The target was UPF0235 protein OMAG_001070 from Candidatus Omnitrophota.

Target sequence: MRIEIKVIPKSSRVLVSEENGILKVYVRDAPDKGKANKSVIELIAEKYNVSKNKVKIIRGETSRNKILEIEL

Starting nanobody, numbered sequentially along the chain: QVQLQESGGGLVAAGGSLRLSCAASGNTFNINPMGWYRQAPGKERELVASIRRSGIAGYADSVKGRFTISRDNAKNTVYLAMASLKPEDTAVYYCAASFAVFLDDGPLLPSDVDYWGQGTQVTVSS

A model of the two together, with the target as the first chain:
Amino acid sequence: MRIEIKVIPKSSRVLVSEENGILKVYVRDAPDKGKANKSVIELIAEKYNVSKNKVKIIRGETSRNKILEIEL
Amino acid sequence: QVQLQESGGGLVAAGGSLRLSCAASGNTFNINPMGWYRQAPGKERELVASIRRSGIAGYADSVKGRFTISRDNAKNTVYLAMASLKPEDTAVYYCAASFAVFLDDGPLLPSDVDYWGQGTQVTVSS
């Protein structure tokens, strides 16, 4: 399954929520650093109740707009 | 839609114990954090405890060590075990549920809450 997300970097809160049909992922770190991508994978894995290795960033690894593949 | 139904409130003497339950029904598969708020007369509704689907829990300082939040994900039910109750714990207790996903024990803010229960009265007599 493929999903689109928007990363909100340098946030004081770390969460994922759906707003106007868009999955927004709030992280503390800049979007082009490994820590931000790690937080994205952890949050999305929890949302879909899967292990982290089932979630991959397939497009936009250094971008705020990412496409993820989730193995359900 | 999700409905939240609290139970287990009542009158108890100071130093006593109570266990609140909140069952979620309806379209519950997207619920992640659940929690308990309380509102005493003349005061604002305040967070008491929250718990993630993962089981990570957070507590208000005023209840740490006395209250324990837990959940049964198969039953979509959250519990609040209250021990060493004090008159200042007297309030209406509200169940809360949210679709937002958090990985830490940070506060569940009222603006994060998607569904509220109707509330259950807890009264602690001196």

All structures and binding effects described here were predicted by computation, and none were measured.

## Step 1: S54I/L103M

In the nanobody, Ser54 of CDR2 grazed the target's helix at Glu46, while Leu103 of CDR3 lay against target Glu42, Leu43 and Glu46. Replacing both was predicted to be severely damaging. No reliable binding arrangement emerged, and neither substitution could be blamed alone.

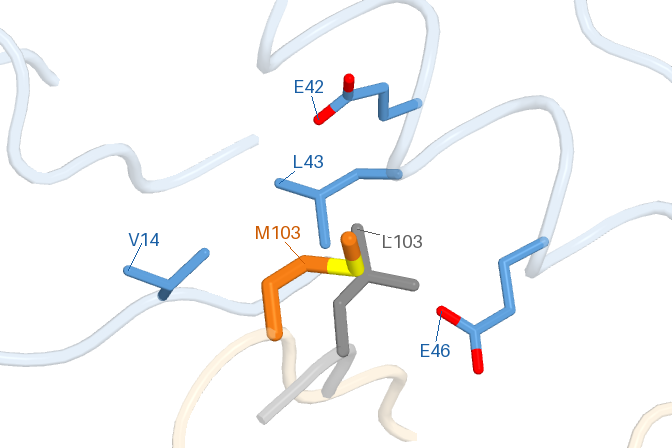
L103M near target Val14, Glu42, Leu43 and Glu46, with the old side chain gray, the new one orange and target residues blue. Only one of the repeated predictions is pictured each time, with dashes for its possible hydrogen bonds; the discussion ignores those that don't recur across predictions.

## Step 2: F99L/D104G/L109E

Of these CDR3 residues, only Leu109 made steady contact, resting on the target's Arg13. The result was a large predicted loss, with the placement of the nanobody uncertain. Offering an acid to an arginine was evidently insufficient in this combination.

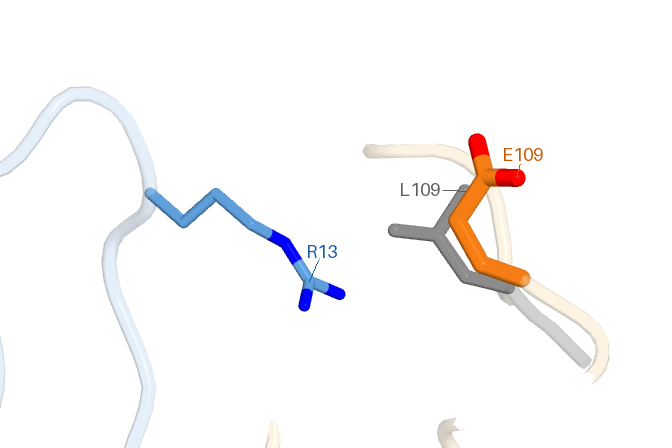
L109E beside target Arg13, overlaid on the earlier design's pose.

## Step 3: A100Y/L103A

The binder's Ala100 lightly brushed the target strand at Leu15 and Val16, and Leu103 leaned on the helix. This pair was predicted to be strongly damaging. No dependable complex was obtained, leaving the effects of enlarging one side chain and trimming the other unresolved.

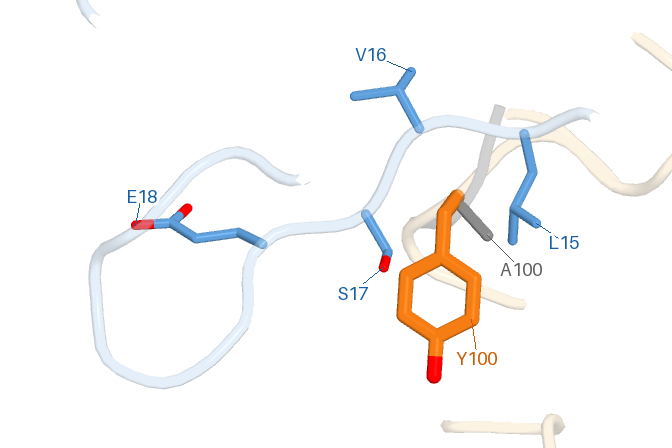
A100Y by target Leu15, Val16, Ser17 and Glu18, overlaid on the earlier pose.

## Step 4: S54D/L103V/L109M

Binder Ser54 and Leu103 bordered the target's Glu46, and Leu109 touched its Arg13. Another large predicted loss followed, without a credible pose. The new Asp54 might have repelled target Glu46, though it was never tried alone.

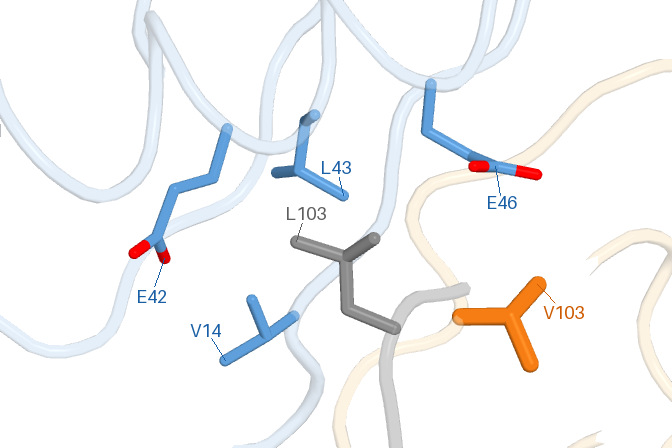
L103V near target Val14, Glu42, Leu43 and Glu46, overlaid on the earlier pose.

## Step 5: N32H/S54R

Asn32 in CDR1 hydrogen-bonded to the target's Glu46, which binder Ser54 scarcely reached. The double substitution was predicted to be advantageous and became the best design so far. His32 lay against target Lys47 and hydrogen-bonded to its backbone, while Arg54 formed a salt bridge with Glu46. A long, positive side chain plausibly suited this acidic spot, although the two contributions were not separated.

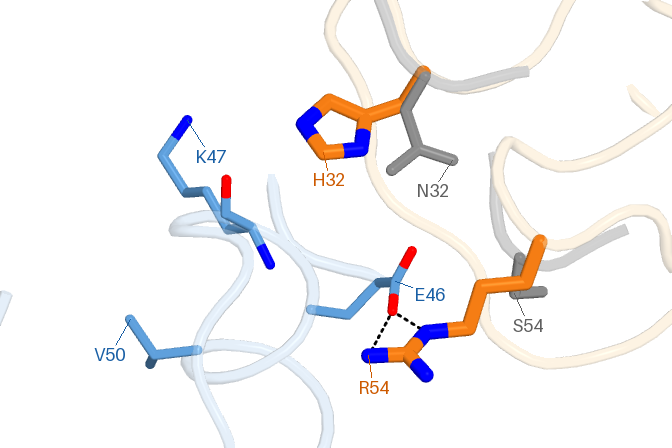
N32H and S54R with target Glu46, Lys47 and Val50.

## Step 6: F102L/P107R

The binder's Phe102 rested on target Arg13 and Leu15, and Pro107 only skimmed Arg13. Changing both brought a large predicted loss. With no trustworthy model of the complex, the contacts offered no explanation.

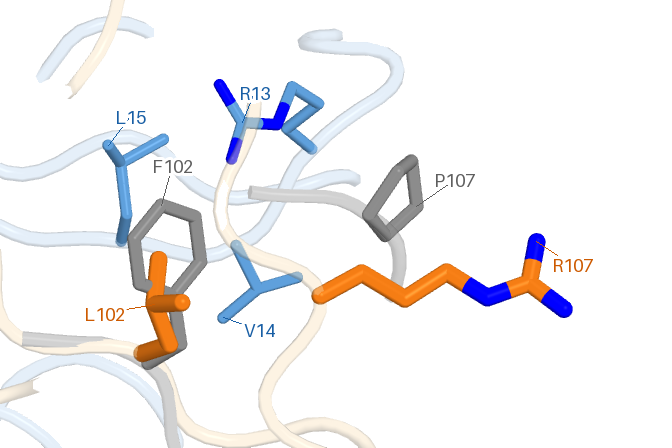
F102L and P107R near target Arg13, Val14 and Leu15.

## Step 7: H32N/L103A

Binder His32 engaged the target's Lys47, and Leu103 touched its Glu42, Leu43 and Glu46. Restoring asparagine while shortening the leucine was predicted to be highly damaging. The pose became uncertain. Losing the histidine contacts may have contributed, but that effect was not isolated.

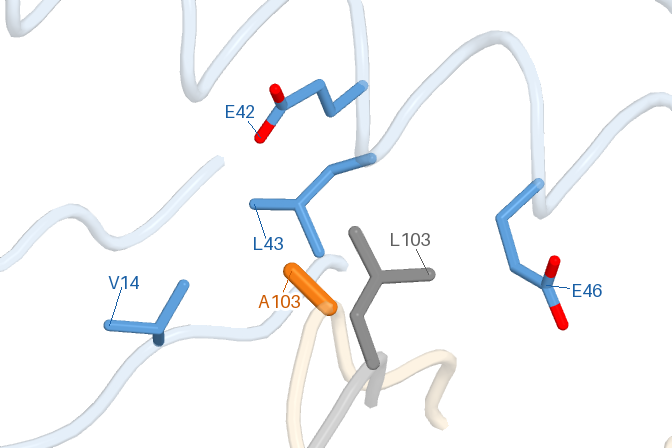
L103A near target Val14, Glu42, Leu43 and Glu46.

## Step 8: R52T/L103A/G106E

Binder Arg52 and Gly106 had no stable target contacts, whereas Leu103 lay along the helix. The three substitutions produced a large predicted loss.

Even so, Ala103 touched target Val14 and paired with it backbone to backbone. Glu106 formed salt bridges with target Arg13 and Arg28 and hydrogen-bonded to the Val14 backbone. The backbone of binder Pro107 bonded to Arg13, which Phe102 no longer touched, and Thr52 made no steady contact. These mostly favorable changes did not explain the outcome.

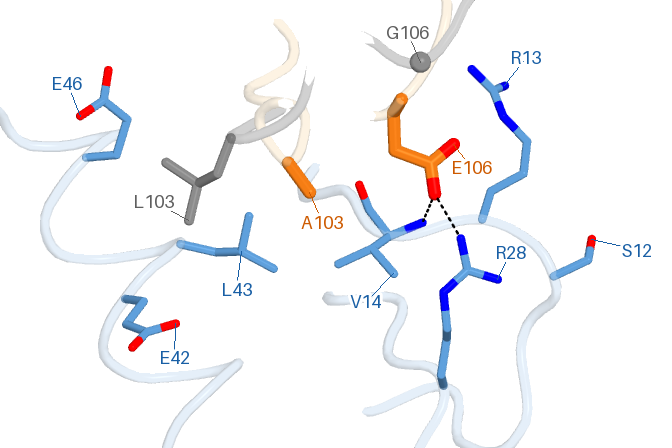
L103A and G106E among target Arg13, Val14, Arg28, Glu42, Leu43 and Glu46.

## Step 9: A100K/L103A/G106E

Here the same two substitutions at binder Leu103 and Gly106 accompanied one at Ala100, which had only fleeting contact with target Leu15, Val16 and Ser17. The set was predicted to be tolerated, with no clear gain, and was not kept.

Lys100 reached target Ser17, the new contacts of step 8 recurred, and binder Asp104 came close to the like-charged target Glu46. The contrast with step 8 suggested that keeping Arg52, adding Lys100, or both had helped.

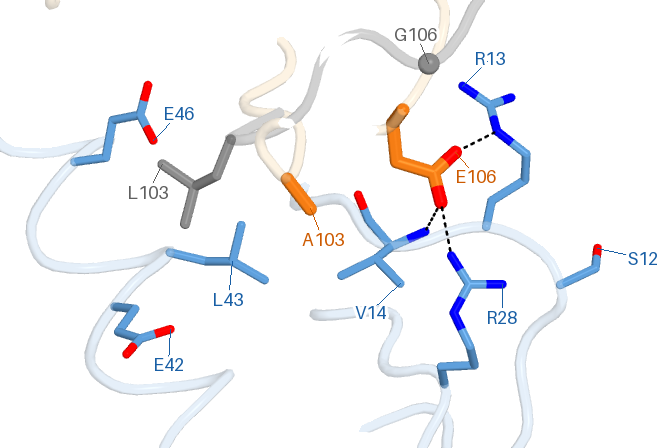
L103A and G106E with target Arg13, Val14, Arg28, Glu42, Leu43 and Glu46.

## Step 10: A100K/F102L/G106E

Binder Ala100 still sat loosely by the strand, Phe102 touched target Arg13 and Leu15, and Gly106 had no steady partner. This combination gave a predicted gain and became the best design so far.

Lys100 met target Ser17, and Leu102 retained only the Leu15 contact. Glu106 again bridged target Arg13 and Arg28 and bonded to the Val14 backbone, while the binder's Pro107 backbone bonded to Arg13. An acid suited this basic patch, but credit belonged to the three substitutions together.

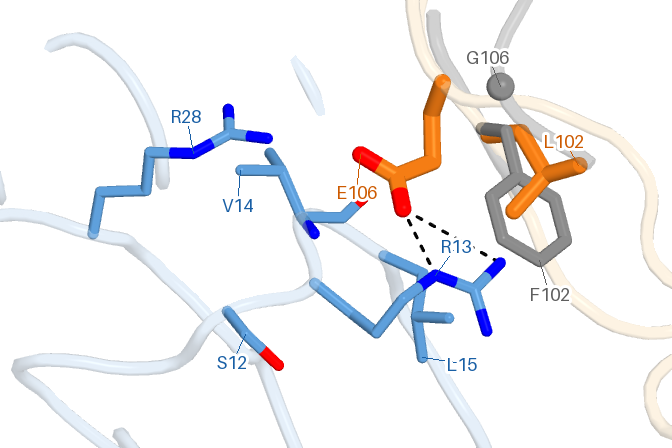
F102L and G106E with target Arg13, Val14, Leu15 and Arg28.

## Step 11: K100L

The binder's Lys100 lay against Ser17 on the target strand. Leucine alone was predicted to be severely damaging, and no convincing pose remained. A branched, nonpolar side chain may have fitted this polar spot less well than flexible lysine. The failed tyrosine combination in step 3 was consistent with that reading.

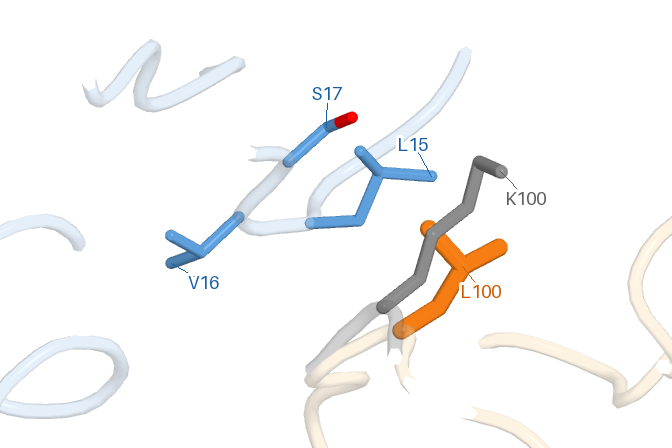
K100L beside target Leu15, Val16 and Ser17.

## Step 12: R53I/E106D/P107Y

Binder Arg53 hydrogen-bonded to the backbone of target Lys47, Glu106 held both target arginines, and the Pro107 backbone bonded to Arg13. Substituting all three caused a large predicted loss and left the binding geometry undefined. The shorter aspartate might have fallen short of the arginines, although either accompanying change could have been responsible.

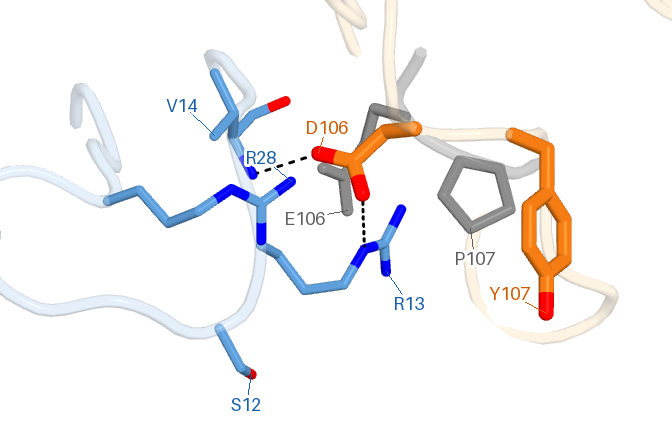
E106D and P107Y near target Ser12, Arg13, Val14 and Arg28.

## Step 13: L103A

In the best design so far, Leu103 touched the target's Glu42 and Leu43. Alanine, now introduced alone, was predicted to be advantageous and was carried forward.

Ala103 exchanged the helix contacts for contact and a backbone hydrogen bond with target Val14. Binder Lys100 also reached target Leu15, although Asp104 approached the like-charged Glu46. The small side chain probably let CDR3 settle closer to the strand. Its poorer showing in earlier combinations suggested that the benefit depended on the surrounding sequence.

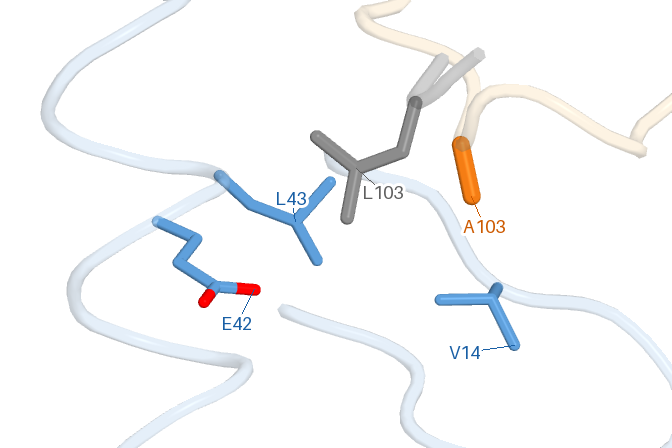
L103A with target Val14, Glu42 and Leu43.

## Step 14: F29L

Phe29 in CDR1 had no lasting contact with the target. Leucine was predicted to be tolerated but offered no clear gain and was not adopted. It made no steady contact either, which probably accounted for the neutral result.

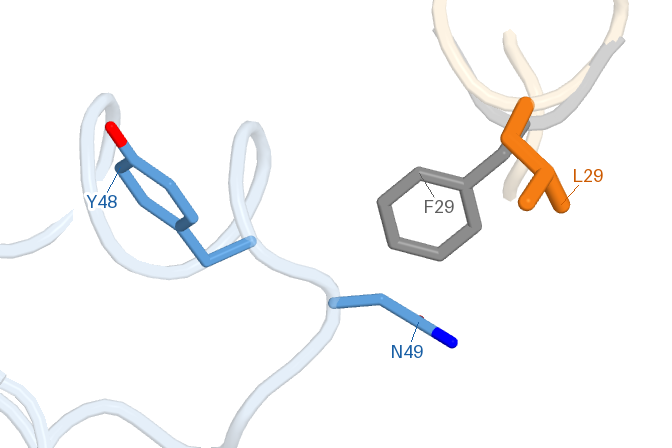
F29L near target Tyr48 and Asn49.

## Step 15: L102D

The binder's Leu102 made a nonpolar contact with target Leu15. Aspartate brought a large predicted loss, and the nanobody could no longer be placed reliably. Both phenylalanine and leucine had served here, suggesting that Leu15 needed a hydrophobic partner and that a charge was costly to bury against it.

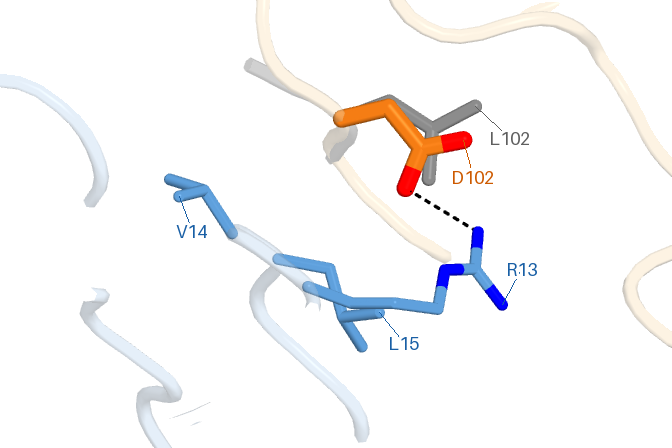
L102D beside target Arg13, Val14 and Leu15.

## Step 16: R53I

By this stage, Arg53 in CDR2 no longer held a steady target contact. Isoleucine was predicted to be damaging and was discarded. It too lacked a stable partner, so direct contacts did not explain the loss.

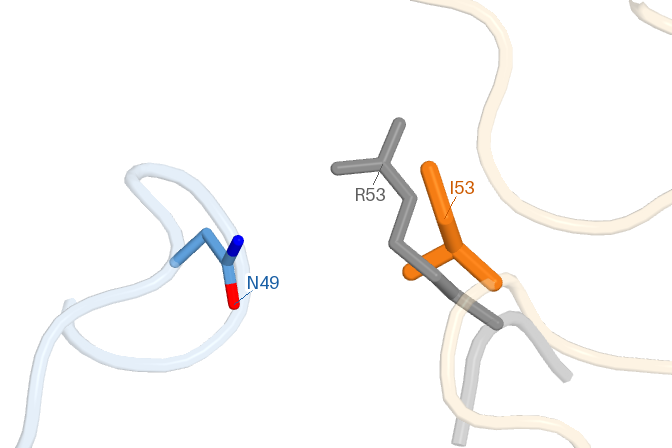
R53I near target Asn49.

## Step 17: I56R/P107R

Binder Ile56 had no regular target contact, and Pro107 bonded to target Arg13 through its backbone. The two arginines were predicted to be tolerated, leaving the best design so far unchanged.

Arg56 found no steady partner, and Arg107 preserved the backbone bond, which plausibly did not require proline. Binder Arg54 bonded to the backbone of target Val50 and Asp105 formed a salt bridge with target Arg28, without a net predicted benefit.

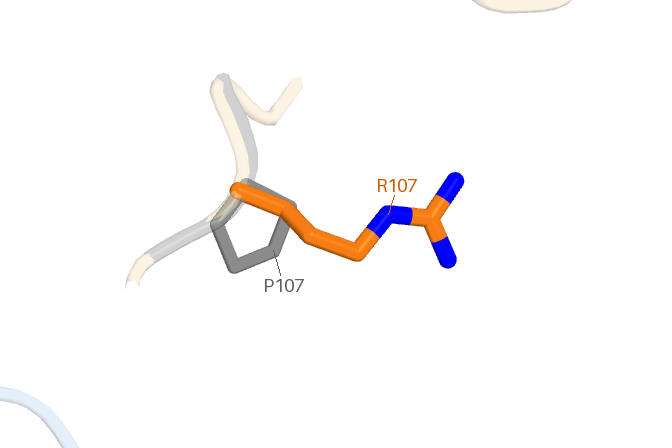
P107R, with no target residue near enough to be drawn.

## Step 18: A103I

The binder's Ala103 touched target Val14 and shared a backbone hydrogen bond with it. Isoleucine gave a predicted loss and was not retained.

Ile103 touched target Val14, Glu42, Leu43 and Glu46, but the backbone bond disappeared. Binder Arg54 gained bonds to target Asn49 and Val50, and Asp104 moved away from Glu46. The backbone pairing apparently mattered more than these compensations.

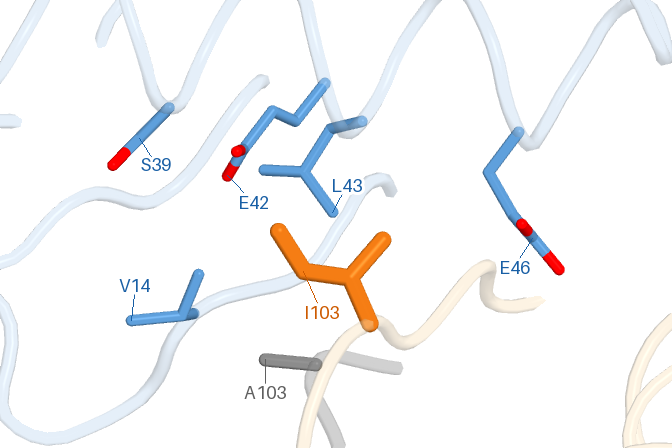
A103I among target Val14, Ser39, Glu42, Leu43 and Glu46.

## What the predictions favored

The best design overall came from step 13 and carried N32H/S54R/A100K/F102L/L103A/G106E. It represented a large predicted gain over the start, with a confidently modelled interface.

Final sequence: QVQLQESGGGLVAAGGSLRLSCAASGNTFNIHPMGWYRQAPGKERELVASIRRRGIAGYADSVKGRFTISRDNAKNTVYLAMASLKPEDTAVYYCAASFKVLADDEPLLPSDVDYWGQGTQVTVSS

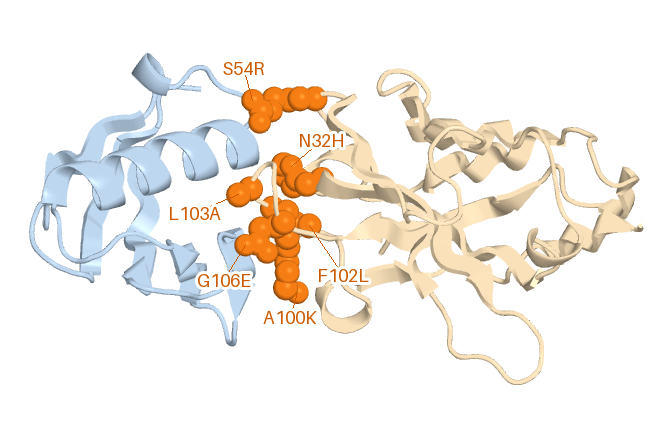
The final complex, with the target pale blue, the binder pale orange and the substituted side chains as orange spheres.

The predictions favored a CDR3 running along the target's strand, with binder Val101 and Ala103 pairing backbone to backbone with target Val16 and Val14. This arrangement worked best with a small residue at binder position 103, a hydrophobic one at 102 against target Leu15, and flexible lysine at 100 beside target Ser17.

Charge complementarity flanked this core. Binder Glu106 engaged target Arg13 and Arg28, with Pro107, Leu109 and Asp112 also holding Arg13. At the target's helix, binder Arg54 paired with Glu46, His32 rested on Lys47, and Val101 touched both.

The predictions argued against leucine at binder position 100, aspartate at 102, bulk at 103 in the final setting, and replacing Arg53 with isoleucine, even though that arginine made no steady contact in the final design.